Mutations in a minibinder against a DUF2267 domain-containing protein

The target is a DUF2267 domain-containing protein from Bradymonadaceae.

Target sequence: MSVTGIRPLDRQVNVAMEWIHDTDDEFGWQDPLKTYHALVATLHALRDRLSVDEAADFAAQLPGLLRGVFYEGFRPSQMPVKGRDVDDFLDGIRAGFAPGQSINPELIATRVFAVLSRRVSGGEIRQVRGMLPHSFQYLWPVEVPVDHFGSDEPPHARI

Starting binder sequence: MSLSFSDPRDREILLDPLAAMLAVEDLEEQPKDENGRLSPALRRDFRSFRREVDEVRDALEEAAR

Structure prediction before any mutation:
Amino acid sequence: MSVTGIRPLDRQVNVAMEWIHDTDDEFGWQDPLKTYHALVATLHALRDRLSVDEAADFAAQLPGLLRGVFYEGFRPSQMPVKGRDVDDFLDGIRAGFAPGQSINPELIATRVFAVLSRRVSGGEIRQVRGMLPHSFQYLWPVEVPVDHFGSDEPPHARI
Amino acid sequence: MSLSFSDPRDREILLDPLAAMLAVEDLEEQPKDENGRLSPALRRDFRSFRREVDEVRDALEEAAR
């Protein structure tokens, strides 16, 4: 698809739009601008709860346009934020929208995390989830790999 | 599926992330972990990302000639 006629930019735009459209499909909003804002708010709230190293590893799997947005306002010397409550995370998402706008930040987070789980490597998603308190885990898609049940890996090797 | 510069909604979806991408060159604080050390992963990511940013910037400058 050619948006600008500038090939390197059109490549960046095409990939970013794939992610935005996937997310819009998850919401069912048919409103790419609102979806873009929801995606950004969620990425920022997530970014701020990761170690600096994990934020960088995660960002490396984002399209360049979204990677730039991911880093916007990032204060790595202040991360991760101290708030452990999932409600603080959801409030962060809500803060990305106008005060009078009716949104469901829990639904937003759940849908964005579904897209991330499909687009980002399983190993990276596992690392991101490991940085978050147990109270966050219900926001992520529930899948149990068959290999996991039959693993020969000793449990104590994970300490 | 296409964005159009004639659509204000599409312009915001295009231009805001482009501006953010082009502005990444200066995270004025050195990236540091929670111990105050430079993060090797963040430095690697910025080097890789800077190459993508430069490719887009150079293409924009060439088109403007």

All structures here are computed, so every effect on binding is a prediction rather than a measurement.

The first variant is L42K+F49A, in the binder's second helix. L42 rests against target V52, A56, Y71 and P76, and F49 against target G64, R67, G68 and Y71. This variant is predicted to bind far less avidly than the starting design. No reliable binding arrangement emerges. Placing a charge on a largely nonpolar patch and removing an aromatic ring could each be costly, but their effects cannot be separated.

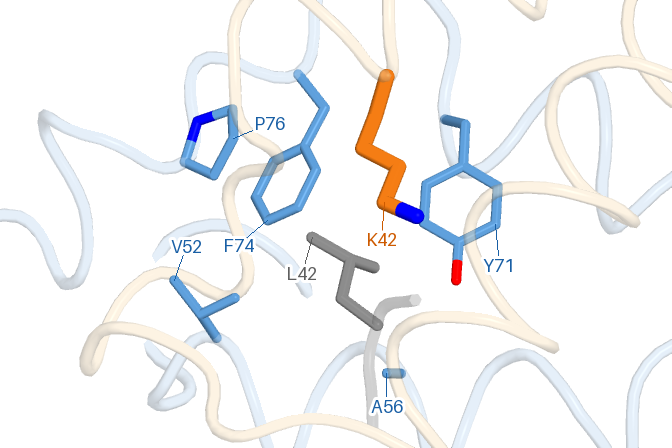
L42K superimposed on the starting pose near target V52, A56, Y71, F74 and P76, with the old side chain gray, the new one orange and target residues blue. Here and below, any dashes link polar atoms that lie close in one sampled model; the text follows the consensus of the predictions, so the two can differ.

S4V changes a serine in the binder's N-terminal loop that has no consistent contact with the target. The predicted effect is favorable. V4 lies against target T4 and I6, and binder L14 gains target M17, although binder M1 and L3 lose their earlier contacts. The branched hydrocarbon side chain probably helps secure the loop against the target's own N-terminal segment. This variant becomes the working design.

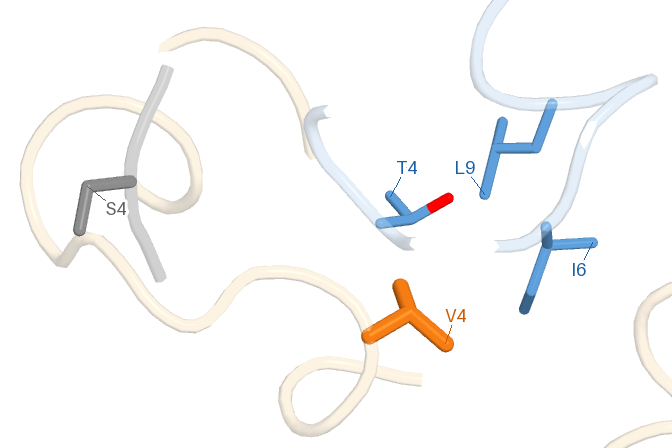
S4V beside target T4, I6 and L9, with the old binder superimposed on the new pose.

I13P replaces a first-helix isoleucine that touches target M17, P32, L33 and Y36. Modelled binding deteriorates sharply, and the binder cannot be placed with confidence. Proline lacks both isoleucine's reach and a backbone NH, so it may disturb the helix as well as vacate a hydrophobic site.

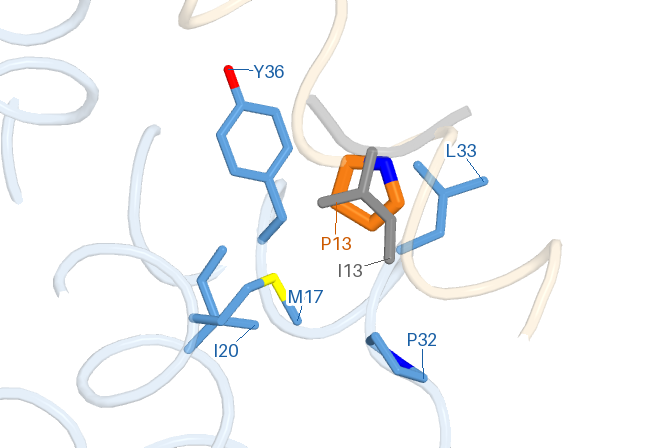
I13P among target M17, I20, P32, L33 and Y36.

F5V shrinks a loop residue whose ring contacts target V3, T4 and V13. The variant is expected to bind much less avidly than the working design. V5 finds no lasting partner, and binder E12 and L18 lose target L33 and L9, while binder D10 gains contacts with target M17 and H21. Valine is apparently too short to anchor the loop here.

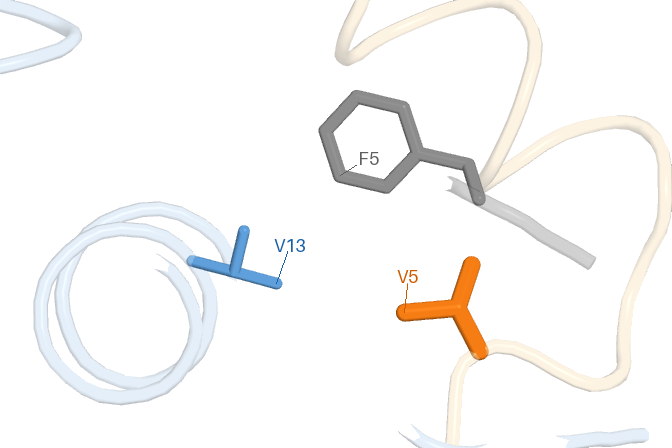
F5V near target V13, with the old binder superimposed on the new pose.

D45E+L60Q alters the second helix. Binder D45 touches target A60, forms a salt bridge and a backbone hydrogen bond with target R67, and hydrogen-bonds to target Y71. Binder L60 only grazes target I6 and L9. The pair is predicted to be unfavorable. E45 keeps the salt bridge and the bond to Y71 but loses the backbone bond, and Q60 meets target I6. The longer acid may fit less precisely, though the polar glutamine could also be responsible.

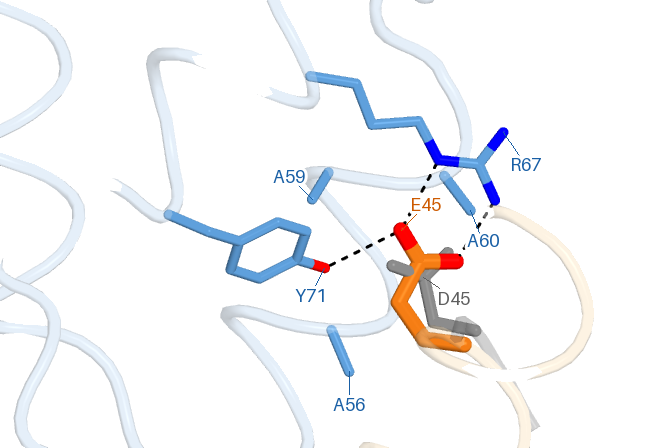
D45E with target A56, A59, A60, R67 and Y71.

D45F puts an aromatic ring in place of the same aspartate and its polar links to target R67 and Y71. Computed binding weakens. F45 lies against target A56, A59, R67 and Y71, but the salt bridge and hydrogen bonds disappear, and binder F46 loses target Y71. Nonpolar contact seems a poor substitute for pairing with the arginine.

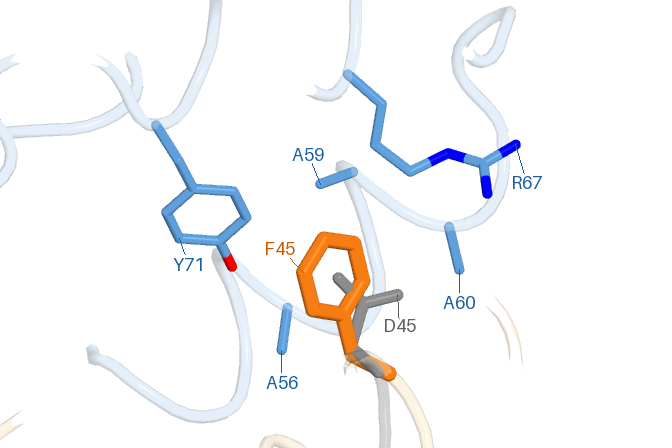
D45F with target A56, A59, A60, R67 and Y71.

L14Y enlarges a first-helix leucine that contacts target V13 and M17. The variant is predicted to bind less avidly than the working design. Y14 keeps V13 but exchanges M17 for target V3. Its hydroxyl may be hard to accommodate on this hydrophobic surface, turning the ring elsewhere.

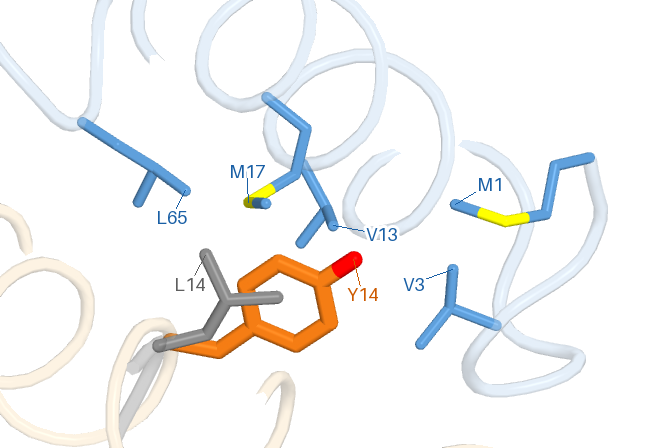
L14Y among target M1, V3, V13, M17 and L65.

F5P+R44W replaces the binder's loop phenylalanine, which touches target V3, T4 and V13, and a second-helix arginine that brushes target D57. The predicted effect is strongly unfavorable. Neither new residue holds a contact, and binder E12 and L18 again lose target L33 and L9. The resemblance to F5V suggests that losing the ring matters, although R44W may contribute.

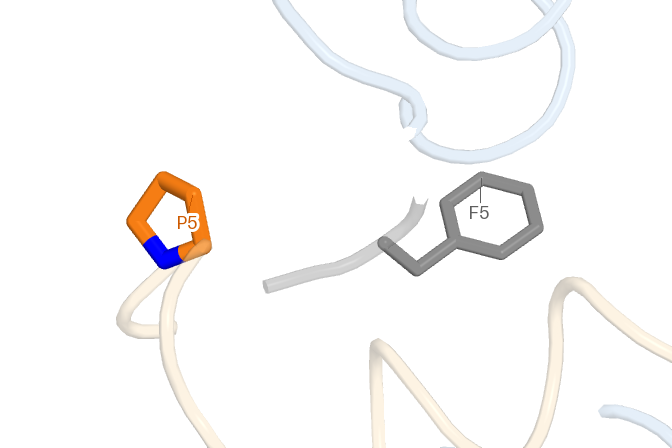
F5P, with the old binder superimposed on the new pose and no target residue close enough to show.

D45L+F49L places leucines at two binder positions facing target R67. D45 supplies the salt bridge, and F49 covers target G64, R67 and G68. Modelled binding deteriorates greatly. L45 makes nonpolar contacts with target A59, A60, R67 and Y71, L49 no longer reaches G68, and binder E52 loses its hydrogen bond to target Q12. The missing charge may be compounded by the loss of a flat ring, which suits a helix surface left open by glycines.

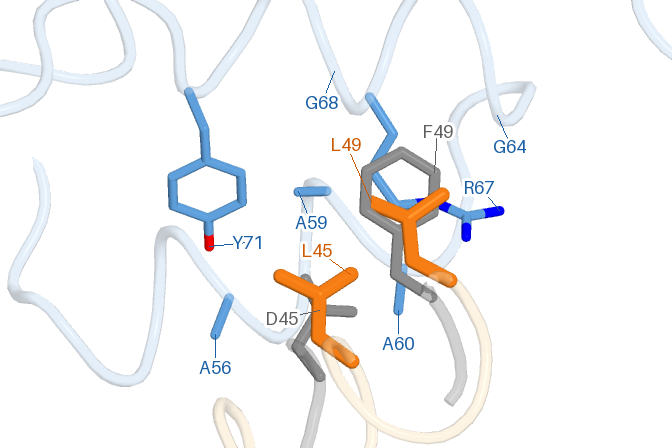
D45L+F49L with target A56, A59, A60, G64, R67, G68 and Y71.

L14V+L42V shortens two binder leucines, the first touching target V13 and M17 and the second target V52, A56, Y71 and P76. The variant is predicted to bind less avidly than the working design. V14 retains only V13, and V42 only V52. Reduced reach is a plausible cause at either site, as is valine's lower preference for helices.

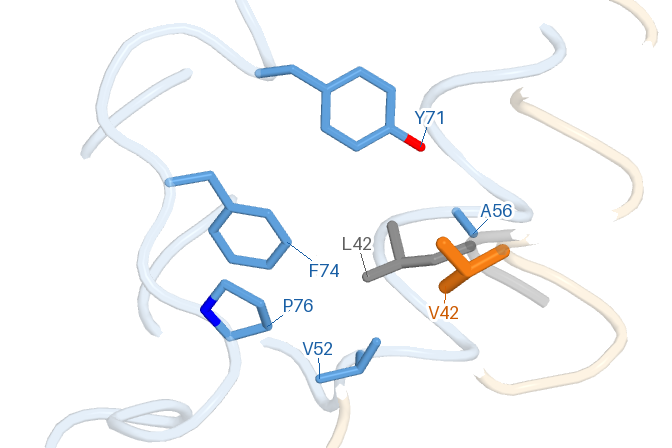
L42V with target V52, A56, Y71, F74 and P76.

L14F+L42Q changes the same two leucines, which again start from target V13 and M17 and from the patch around target V52. The predicted effect is favorable, and the binder shifts on the target. F14 settles among target V13, A16, M17, I20 and L65. Q42 leaves the nonpolar patch to hydrogen-bond with target D57 and the backbone of target D53. Binder S6 gains a backbone hydrogen bond with target V3, while binder S39 and A41 release target D53. A ring without tyrosine's hydroxyl appears to suit the hydrophobic site, and an amide the acidic one, but neither mutation can be credited alone. Both join S4V in the working design.

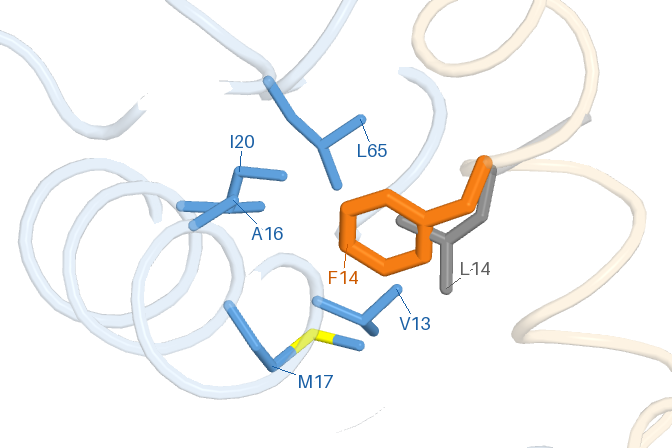
L14F among target V13, A16, M17, I20 and L65.

D45F is now tested in this shifted pose, where the binder's aspartate holds only its salt bridge to target R67. Computed binding declines. F45 spreads over target A56, A59, A60, R67 and Y71, but the bridge is gone, and binder Q42 loses its bond to the backbone of target D53. Once more, the charge appears to be worth more than broader packing.

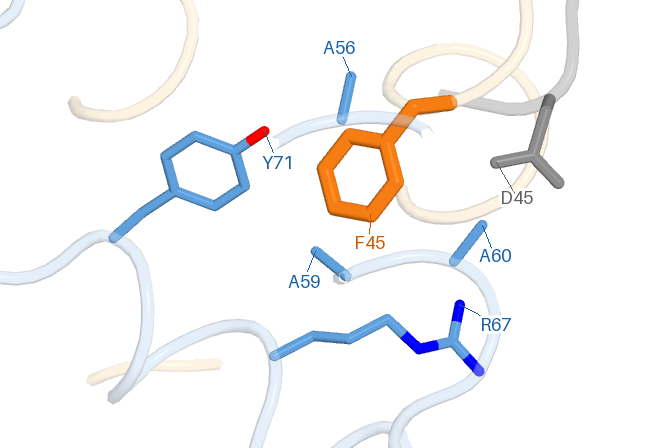
D45F in the later design, with target A56, A59, A60, R67 and Y71.

E52R+L60I reverses the charge of a second-helix glutamate that hydrogen-bonds to target Q12, and reshapes the leucine skimming target I6 and L9. The variant is predicted to bind far less avidly than the working design. Modelling yields no dependable complex. Repulsion from target R67, which paired with E52 in the starting design, is one possible reason, though L60I is not tested separately.

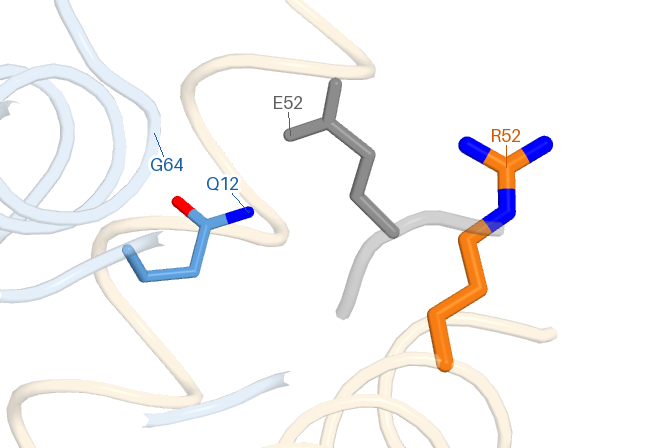
E52R superimposed on the working design's pose, near target Q12 and G64.

L18A trims a first-helix leucine that bridges target L9 and L65. The predicted effect is highly unfavorable. A18 hardly reaches L65, and contacts rearrange elsewhere, with binder F14 losing target A16 and binder E12 losing target L33. The methyl group probably leaves a gap in the hydrophobic core of the interface.

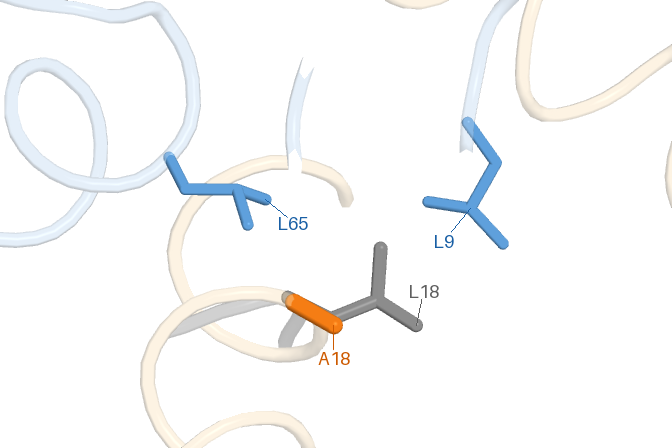
L18A with target L9 and L65.

Q30K lies in the loop between the binder's helices, where the glutamine touches target P76. Modelled binding remains comparable. K30 has no persistent contact, suggesting that the one with P76 contributes little. The working design keeps Q30.

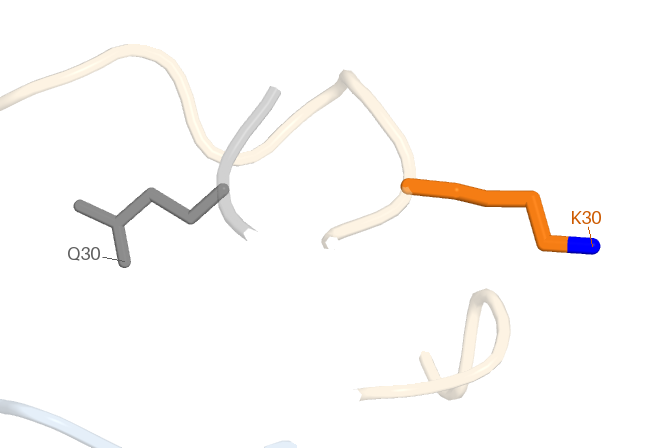
Q30K, with the old binder superimposed on the new pose and no target residue close enough to show.

A20G+K32W changes a first-helix alanine resting on target V69 and E72 and a loop lysine at the fringe of target V52, P76 and S77. The variant is expected to bind much less avidly than the working design. W32 contacts target V52, Y71 and P76, but G20 scarcely meets the target, and binder S6 loses its hydrogen bonds to target V3. Glycine may loosen the helix, or tryptophan may push the binder out of position.

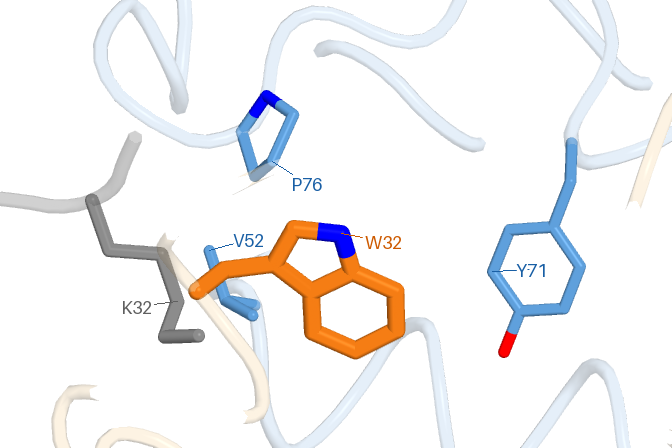
K32W with target V52, Y71 and P76, with the old binder superimposed on the new pose.

A20W+L60Y puts large rings in place of the binder alanine against target V69 and E72 and the leucine bordering target I6 and L9. The pair is predicted to be very unfavorable, and no credible docking results. Tryptophan may not fit where alanine sits so close to the target, but tyrosine could also interfere.

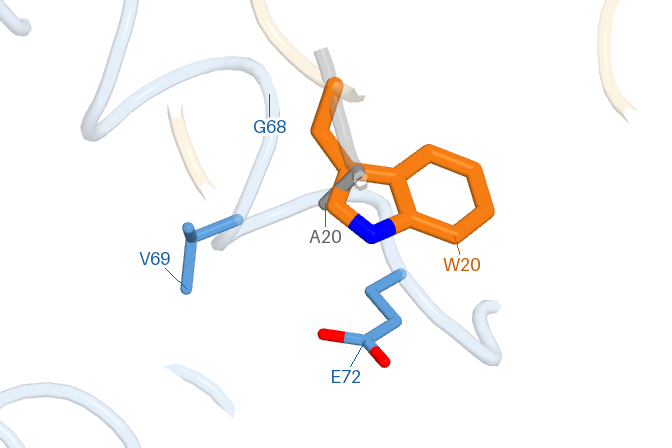
A20W with target G68, V69 and E72.

R37N replaces an arginine in the binder's connecting loop that lightly touches target D53. Computed binding deteriorates. N37 makes no sustained contact, binder L38 loses target V52, and binder Q42 loses target D57. The arginine may help hold this region near the acidic patch through longer-range attraction, since its direct contact explains little.

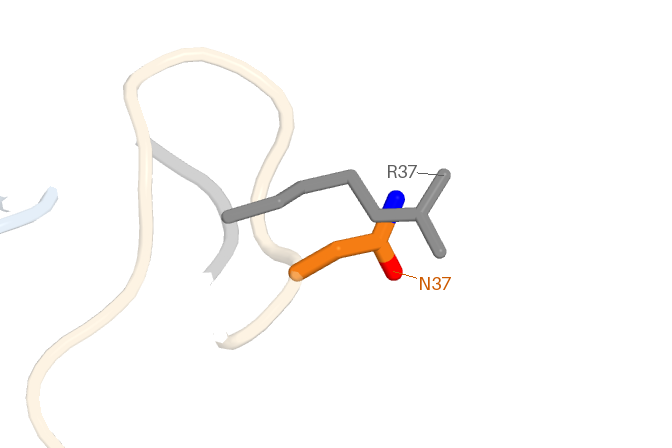
R37N, with the old binder superimposed on the new pose and no target residue close enough to show.

The best design overall is S4V+L14F+L42Q. It is predicted to bind far better than the starting design, with a confidently modelled interface.

Final binder sequence: MSLVFSDPRDREIFLDPLAAMLAVEDLEEQPKDENGRLSPAQRRDFRSFRREVDEVRDALEEAAR

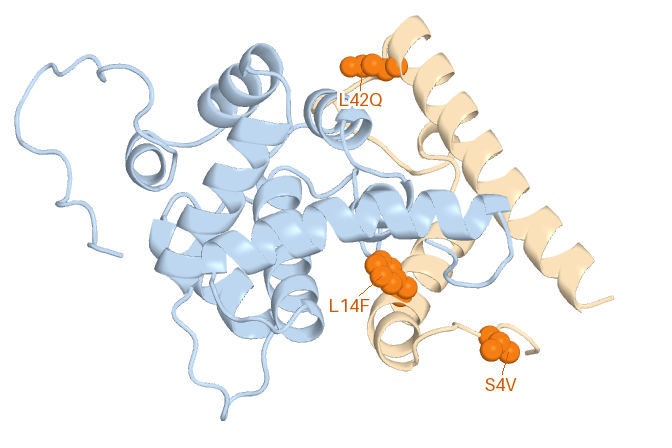
The final complex, with the target pale blue, the binder pale orange and the side chains that differ from the start as orange spheres.

The predictions favor a binder that covers the target's hydrophobic surface around L9, V13, M17, L33 and L65 with large nonpolar side chains, here I13, F14 and L18. They favor valine at binder position 4 and a ring at position 5, near the target's N-terminal segment. Target R67 appears to want an aspartate at binder position 45. Evidence from paired mutations also supports phenylalanine at 14, alanine at 20, glutamine at 42 facing target D53 and D57, phenylalanine at 49 over target G64, and glutamate at 52. Binder R37 is worth keeping, whereas position 30 tolerates lysine. The models disfavor shrinking the hydrophobic anchors, introducing proline at 13 or tyrosine at 14, and trading the salt bridge at 45 for more nonpolar contact.